Student: The target is a helix-turn-helix transcriptional regulator from Phocaeicola, a member of a family best known for binding DNA, and the chain shown may be just one domain of it. The binder is a nanobody, numbered straight along its chain rather than by an antibody scheme.
Target sequence: PYTAGGKGQADVPHFPGRNHLCGLWQEIKEKIDLLFDNYTKRLYHQIPSLTDGDIQICCLIKLRFSNGDIANMLAISPTSVSKRKLRLKERIVQEIGSLGENQSLDLWLMEY
Starting nanobody sequence: EVQLVESGGGLVQAGGSLRLSCVASGITSRLDEAAWYRQPPGNERDWVATIITGITLYADSVKGRFTVSRDNAKNTLYLQMNSLEPEDTATYYCWDYIRPIWGQGTLVTVSS

The two are predicted to dock like this:
């Protein structure tokens, strides 16, 4: 049987260093929670497997940043953003079953 | 009904400056959590700057040249644009994260 931890963990991109949000991240997260009805706290509660990196992506989507903008702000490649969004979507779907066929990750998070 | 009204656009020569304004009509919106976007002719809308209760973030293409700010007394969001380049030519839109609504836009044309 396939072991859960080894292979997928080894392939996940790491932050290559500090991102543009590094010194402000906690404050931005707090402001987003005030603005959007405890957005990050609700996400962690519903989907406990989300990482801090996942939540950063969720926040940037909520603020309507494009993949290119997210890549620049997190100091990662656009390909890495796409991979993180895919994995984030997979984690969400594992917990709640479906986003619907016509509903994108971005739209789902903007409405969350 | 709340509407956002952008103003201050116009024709300016390269190297010049403009200040855009955005006000919410019909109520006392504070615009504490807001953004500027721009849509160049024939292109998609691009993020320019975000303000979240005093935290400001900028697209790399405008960093150092543009400043987003808010006047508490007037409940007005500003975008100060310095060292303008022809590539800055676009319709500029205000976005209110609270309501969430777009303004109707103000055209900025930068001639060489």
């Amino acid at each position: 049987p396939y072991t859960a931890g080894g292979k997928g963990q080894a392939d996940v991109p790491h932050f290559p260093g500090r991102n543009h949000l590094c010194g402000l991240w906690q404050e931005i997260k707090e402001k987003i929670d005030l603005l959007f009805d405890n957005y990050t706290k609700r996400l962690y509660h519903q989907i406990p497997s989300l990482t801090d990196g996942d939540i950063q992506i969720c926040c940037l989507i909520k603020l309507r940043f494009s993949n290119g903008d997210i890549a620049n702000m997190l100091a990662i490649s656009p390909t890495s953003v796409s991979k993180r969004k895919l994995r984030l979507k997979e984690r969400i779907v594992q917990e709640i079953g479906s986003l619907g066929e016509n509903q994108s990750l971005d739209l789902w998070l903007m409405e969350y | 009904e709340v509407q956002l009204v952008e103003s201050g656009g116009g024709l300016v020569q390269a190297g010049g400056s403009l200040r855009l304004s955005c006000v919410a009509s019909g109520i006392t919106s504070r615009l504490d959590e807001a953004a500027w976007y721009r849509q160049p002719p024939g292109n998609e809308r691009d993020w320019v700057a975000t303000i979240i209760t005093g935290i400001t973030l900028y697209a790399d293409s405008v960093k150092g040249r543009f400043t987003v700010s808010r006047d508490n007394a007037k409940n007005t969001l500003y975008l100060q644009m310095n060292s303008l380049e022809p590539e800055d030519t676009a319709t500029y839109y205000c976005w209110d994260y609270i309501r969430p609504i777009w303004g109707q836009g103000t055209l900025v044309t930068v001639s060489s």
Which part of the target does the nanobody sit on?

Tutor: Mostly a greasy helical surface with charges around it. On the target, Glu27, Ile28, Lys31, Leu35, Leu63, Asp69 and Met73 lie in helices, while Arg64 and Phe65 lie in loops. The binder's CDR2 supplies Thr50, Ile52, Thr53, Ile55 and Leu57. CDR1 adds Glu33, CDR3 adds Trp95, Tyr97 and Ile98, and the framework adds Tyr37 and Trp47. Structures and binding changes alike are computed here; no experiment has confirmed them.

Student: Start with CDR2. What does Ile52 to Leu do?

Tutor: This swap is predicted to be helpful, by a clear margin, so Leu52 enters the working design. Ile52 rests against the target's Leu63, and Leu52 does the same. Around it the pose shifts: the backbone of Thr53 gains a hydrogen bond to Lys31, while Leu57 loses Met73. The new hydrogen bond may account for the gain, since the contact at 52 itself hardly changes.

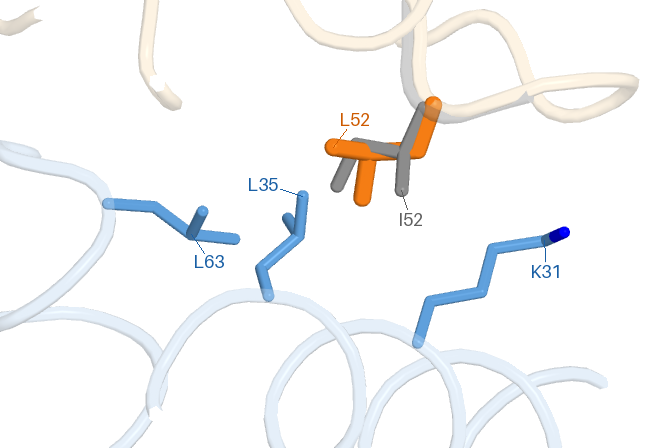
Close-up of Ile52 to Leu, with the old side chain in gray, the new one in orange and target residues Lys31, Leu35 and Leu63 in blue. In every panel, a dashed line is a polar contact in that particular model; the text follows the consensus of the predictions, so the two can differ.

Student: Suppose Leu52 to Trp and Thr53 to Ile come together?

Tutor: That double mutant is expected to be a far weaker binder, and the working design stays put. Leu52 was touching Leu63, and the backbone of Thr53 was bonded to Lys31. With both swaps the model cannot settle on a reliable placement, so there are no new contacts to interpret. Trp is much bulkier than Leu and Ile lacks Thr's polar group, but the pair doesn't show which swap does the damage.

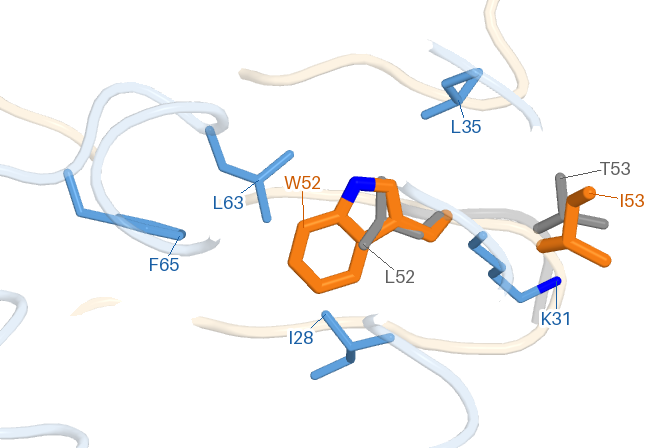
Leu52 to Trp and Thr53 to Ile, laid onto the earlier design's pose, with target residues Ile28, Lys31, Leu35, Leu63 and Phe65.

Student: And Thr53 to Ser with Ile55 to Leu?

Tutor: Together they are predicted to be harmless, neither gaining nor losing much, and they are not kept. Ser53 keeps the backbone hydrogen bond to Lys31 and also touches that residue. Ile55 lies against Glu27, Ile28 and Lys31; Leu55 keeps the first two and trades Lys31 for Leu24. Similar size and greasiness at 55 probably explain why so little changes.

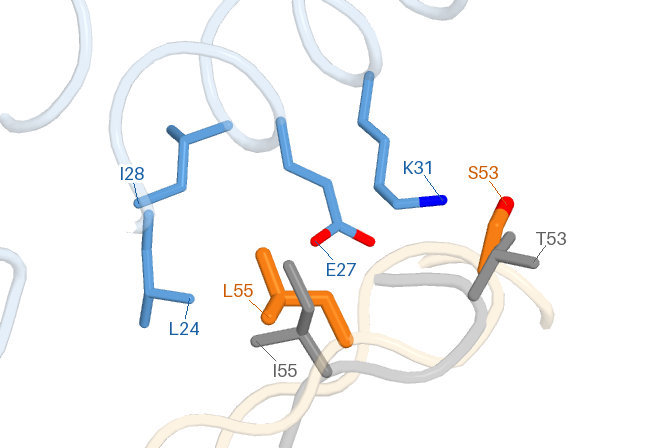
Close-up of Thr53 to Ser and Ile55 to Leu, with target residues Leu24, Glu27, Ile28 and Lys31.

Student: What if Thr53 alone becomes Asn?

Tutor: No real difference is predicted, so Thr53 stays. The hydrogen bond to Lys31 comes from the binder's backbone, and it survives the swap. That probably explains why one small polar side chain can stand in for another here.

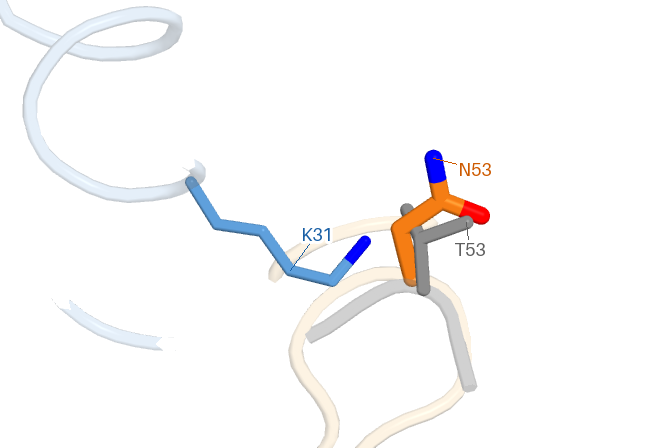
Close-up of Thr53 to Asn, with target residue Lys31.

Student: Over in CDR3, how does Tyr97 to Trp fare?

Tutor: It is predicted to be very harmful, and Tyr97 is retained. The Tyr side chain hydrogen-bonds to the backbone of Leu63 and also lies against that residue. The Trp97 mutant has no dependable modelled position. Trp is larger and lacks Tyr's hydroxyl, so lost polarity, added bulk or both may be to blame.

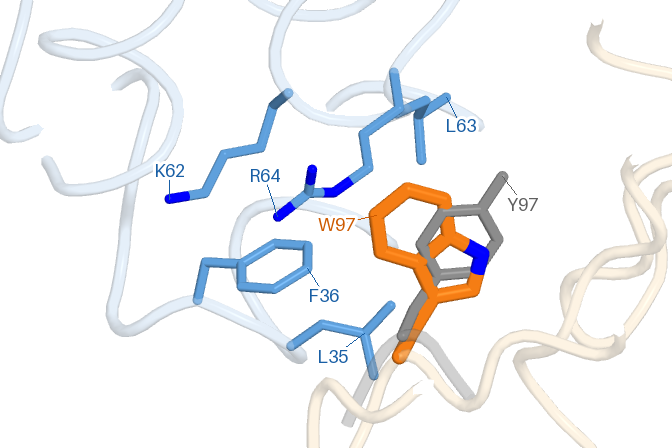
Close-up of Tyr97 to Trp, with target residues Leu35, Phe36, Lys62, Leu63 and Arg64.

Student: In the same loop, what about Trp95 to Val?

Tutor: Expect a weaker binder, plainly though not drastically so; Trp95 remains. Its broad aromatic side chain lies against the target's Arg64, whereas Val95 makes no lasting contact with the target. The likely reason is size: Val is too small to replace that surface.

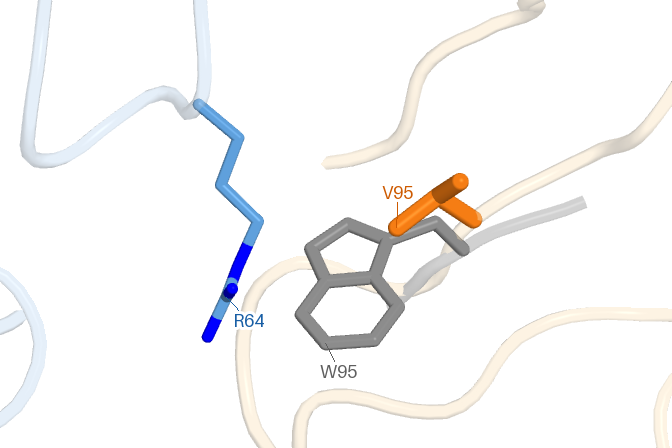
Close-up of Trp95 to Val, with target residue Arg64.

Student: Back in CDR2, could Leu57 become Arg?

Tutor: That swap is predicted to be harmful, and severely. In the working design Leu57 nestles against Leu21, another greasy side chain. Arg57 leaves the model without a trustworthy pose. Putting a charge where two Leu residues meet is a plausible cause. Leu57 stays.

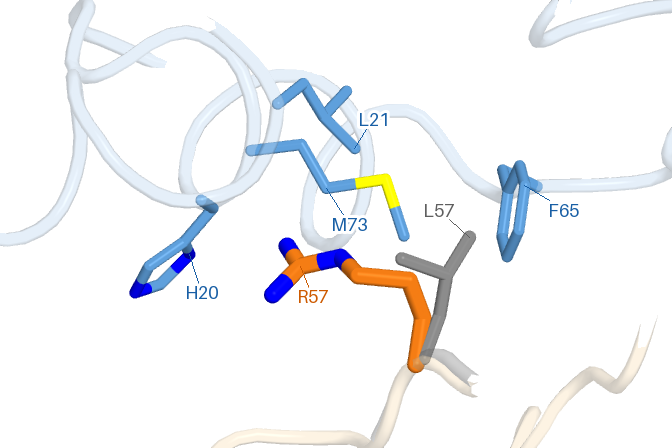
Leu57 to Arg, laid onto the earlier design's pose, with target residues His20, Leu21, Phe65 and Met73.

Student: Thr53 again, this time to Trp?

Tutor: A much weaker binder is expected, so Thr53 holds its place. The backbone hydrogen bond to Lys31 can no longer be relied on, because the mutant's pose is uncertain. Ser and Asn caused no trouble here, so Trp's bulk is the likely problem.

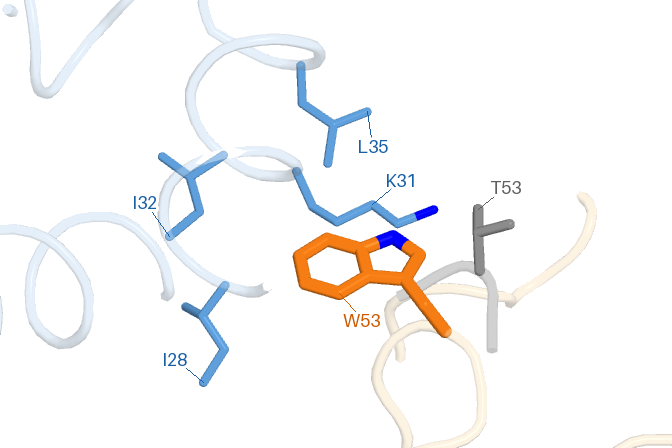
Close-up of Thr53 to Trp, with target residues Ile28, Lys31, Ile32 and Leu35.

Student: How about Glu33 to Ala in CDR1, paired with Thr53 to Asp?

Tutor: This mutant is expected to be a far stronger binder, and both swaps join the working design. Ala33 still touches Leu35, as Glu33 did. Asp53 gives up the backbone hydrogen bond but forms a salt bridge with Lys31 and lies against it. Ile98 also picks up the target's Phe36. Opposite charges meeting at Lys31 offer a likely reason, though the two swaps were never separated, so Ala33 may contribute too.

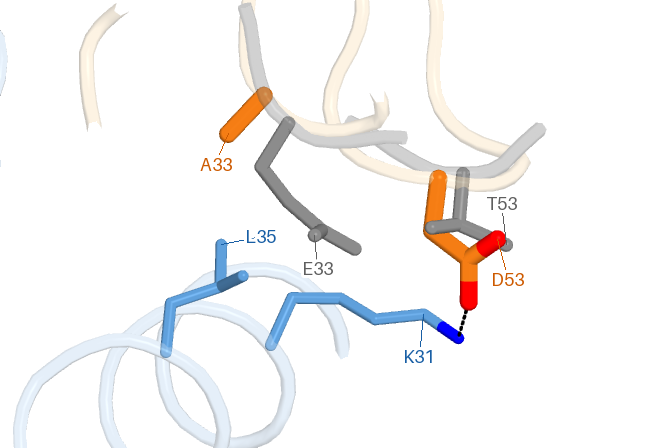
Close-up of Glu33 to Ala and Thr53 to Asp, with target residues Lys31 and Leu35.

Student: Now Ile55 to Gly?

Tutor: Predicted to be harmful, by a wide margin; Ile55 is kept. It covers Glu27, Ile28 and Lys31, while Gly55 has no side chain and only grazes Lys31. Leu57 loses Leu21 as well. Two hydrogen bonds appear, from the Tyr37 side chain to the backbone of Arg64 and from the backbone of Asp53 to Lys31, but they evidently don't make up for the missing greasy surface.

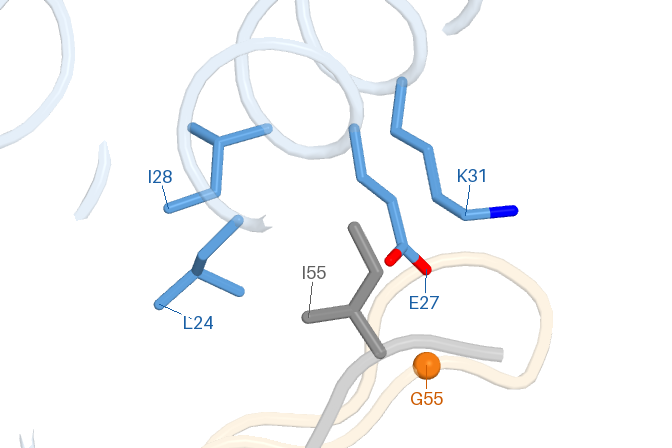
Close-up of Ile55 to Gly, with target residues Leu24, Glu27, Ile28 and Lys31.

Student: Would Tyr suit both Leu52 and Asp53?

Tutor: The double mutant is expected to be a far weaker binder, and neither swap is adopted. Leu52 was against Leu63, and Asp53 was paired with Lys31. With two Tyr residues the model gives no placement worth trusting. Losing the negative charge that answers Lys31 may matter, as may the extra bulk, but the swaps can't be told apart.

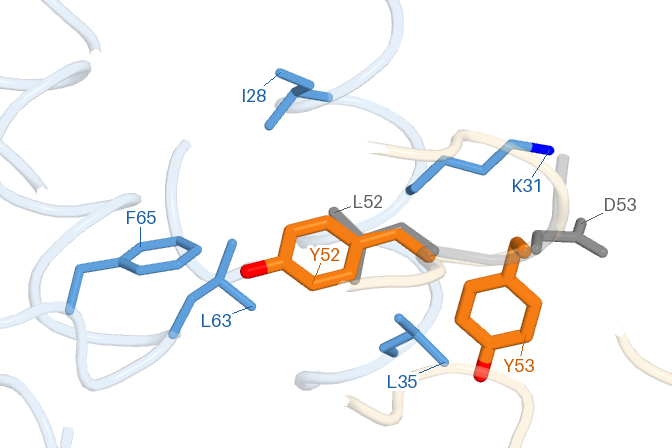
Leu52 to Tyr and Asp53 to Tyr, laid onto the earlier design's pose, with target residues Ile28, Lys31, Leu35, Leu63 and Phe65.

Student: What happens if Leu52 goes back to Ile?

Tutor: The reversal is predicted to be harmless, with the two about level, and Leu52 stays. Ile52 keeps Leu63 and also reaches Lys31. The two side chains are equally greasy and alike in size, which fits the result. The earlier advantage of Leu doesn't show in this changed background.

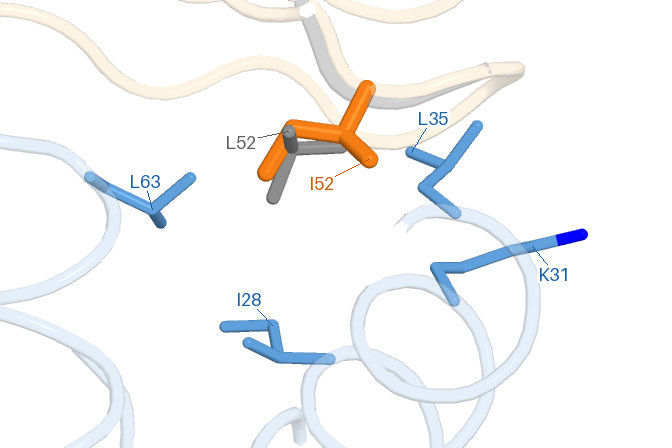
Close-up of Leu52 to Ile, with target residues Ile28, Lys31, Leu35 and Leu63.

Student: Try Thr50 to Phe with Asp53 to Asn.

Tutor: The pair is predicted to be strongly harmful, so both residues stay as they were. Thr50 had only a marginal contact with Phe65; Phe50 lies against Leu21, Leu24 and Ile28. Asn53 loses the salt bridge with Lys31, and its side chain instead bonds to the backbone of Leu63 and touches Phe65. The whole binding pose is different. Losing the charge pair is one plausible cost, but the share due to Phe50 is unknown.

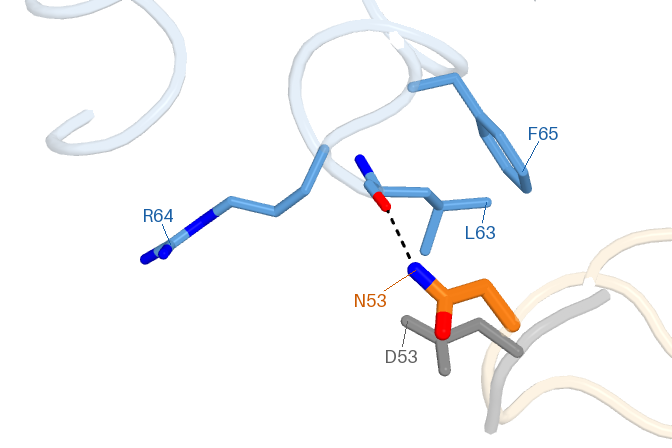
Close-up of Asp53 to Asn, with the old binder laid onto the new pose and target residues Leu63, Arg64 and Phe65.

Student: And Leu52 to Pro?

Tutor: Far weaker binding is expected, and Leu52 survives again. Pro52 finds no stable contact on the target, so Leu63 loses its partner. Asp53 next door also loses its salt bridge with Lys31. Tyr37 gains a hydrogen bond to the backbone of Arg64, which doesn't rescue the mutant. Pro is rigid, and that may disturb the loop as well as the contact.

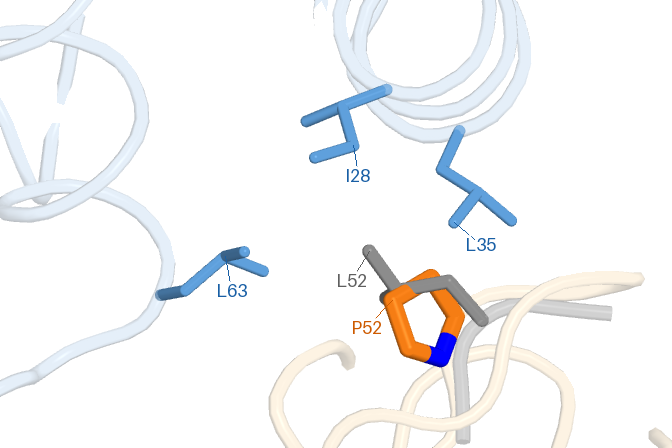
Close-up of Leu52 to Pro, with target residues Ile28, Leu35 and Leu63.

Student: What about Thr50 to Asn together with Ile55 to Val?

Tutor: Together they are predicted to be very harmful, and the working design is unchanged. Asn50 merely brushes Phe65, as Thr50 did. Val55 keeps Glu27 but loses Ile28 and Lys31, and elsewhere Leu57 loses Leu21 and Ile98 loses Phe36. Val's smaller side chain may cover too little, though Asn50 can't be cleared of blame.

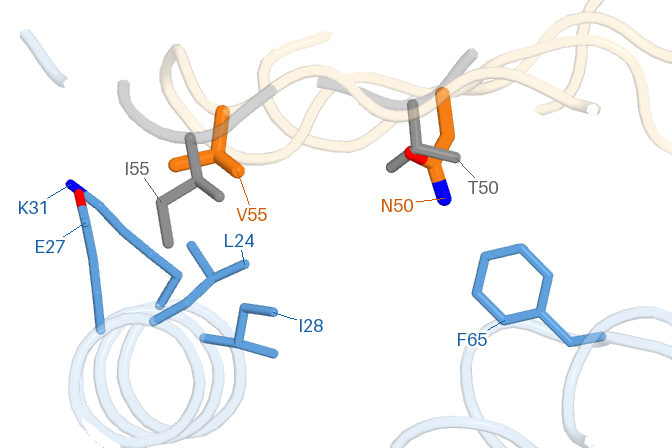
Close-up of Thr50 to Asn and Ile55 to Val, with target residues Leu24, Glu27, Ile28, Lys31 and Phe65.

Student: Consider Gly54 to Asp in CDR2 with Pro100 to Lys in CDR3.

Tutor: This mutant is expected to be a stronger binder, by a clear step, and both swaps are carried forward. Gly54 had no steady contact; Asp54 forms a salt bridge with Lys31. Pro100 scarcely met Arg64, while Lys100 lies against Glu111. Tyr37 gains its hydrogen bond to the backbone of Arg64, Leu52 gains Leu35, and Tyr97 gains Phe36. Both new side chains sit near opposite charges, a likely help, but their shares can't be separated.

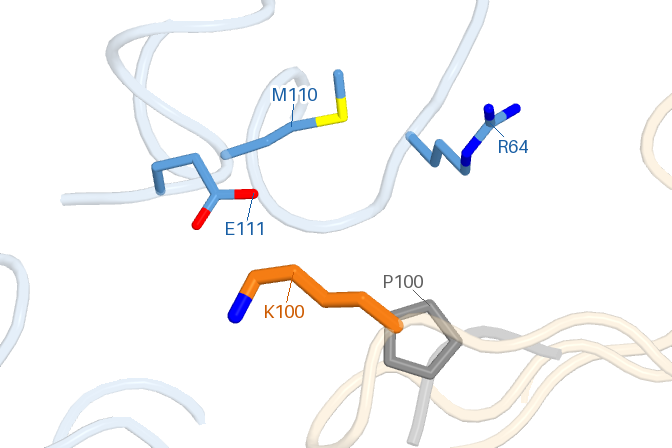
Close-up of Pro100 to Lys, with target residues Arg64, Met110 and Glu111.

Student: So which design comes out on top?

Tutor: The one just described, carrying Ala33, Leu52, Asp53, Asp54 and Lys100. It is predicted to bind far better than the start, with a confidently modelled interface.
Final nanobody sequence: EVQLVESGGGLVQAGGSLRLSCVASGITSRLDAAAWYRQPPGNERDWVATILDDITLYADSVKGRFTVSRDNAKNTLYLQMNSLEPEDTATYYCWDYIRKIWGQGTLVTVSS

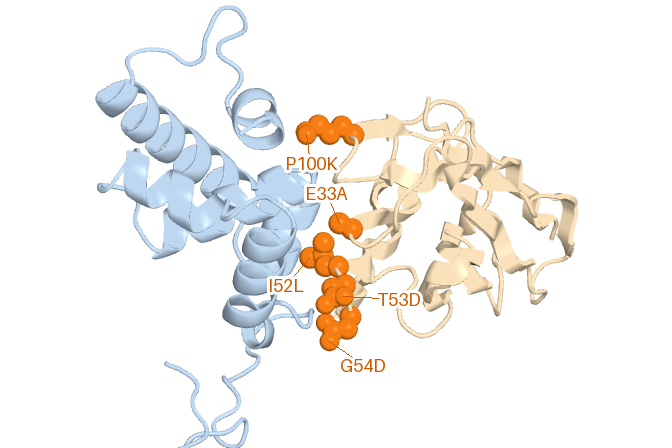
The whole final complex, with the target in pale blue, the binder in pale orange and the side chains that differ from the start as orange spheres.

Student: What, then, does this target want from a binder?

Tutor: The predictions favor a greasy CDR2 core with negative charge beside Lys31. Position 52 suits Leu or Ile; Pro fails there, and Trp and Tyr appear only in failing pairs. Position 55 favors Ile: Leu passes alongside Ser53, Gly fails, and Val fails alongside Asn50. Position 57 favors Leu over charged Arg.

At 53, Asp looks best, though it arrived with Ala33. Ser and Asn matched Thr earlier, but Trp is too much, and replacing Asp53 failed in both pairs tried. Asp54 looks useful near Lys31, as does Lys100 near Glu111, with credit still shared between them.

In CDR3, the predictions favor an aromatic Trp at 95 for Arg64, and Tyr at 97, which both touches Leu63 and bonds to its backbone. Tyr37 and Trp47 also make contacts but were never varied, and position 50 changed only in failing pairs, so its needs remain unclear. Above all, avoid bulk at 53, charge at 57 and lost greasy surface at 55.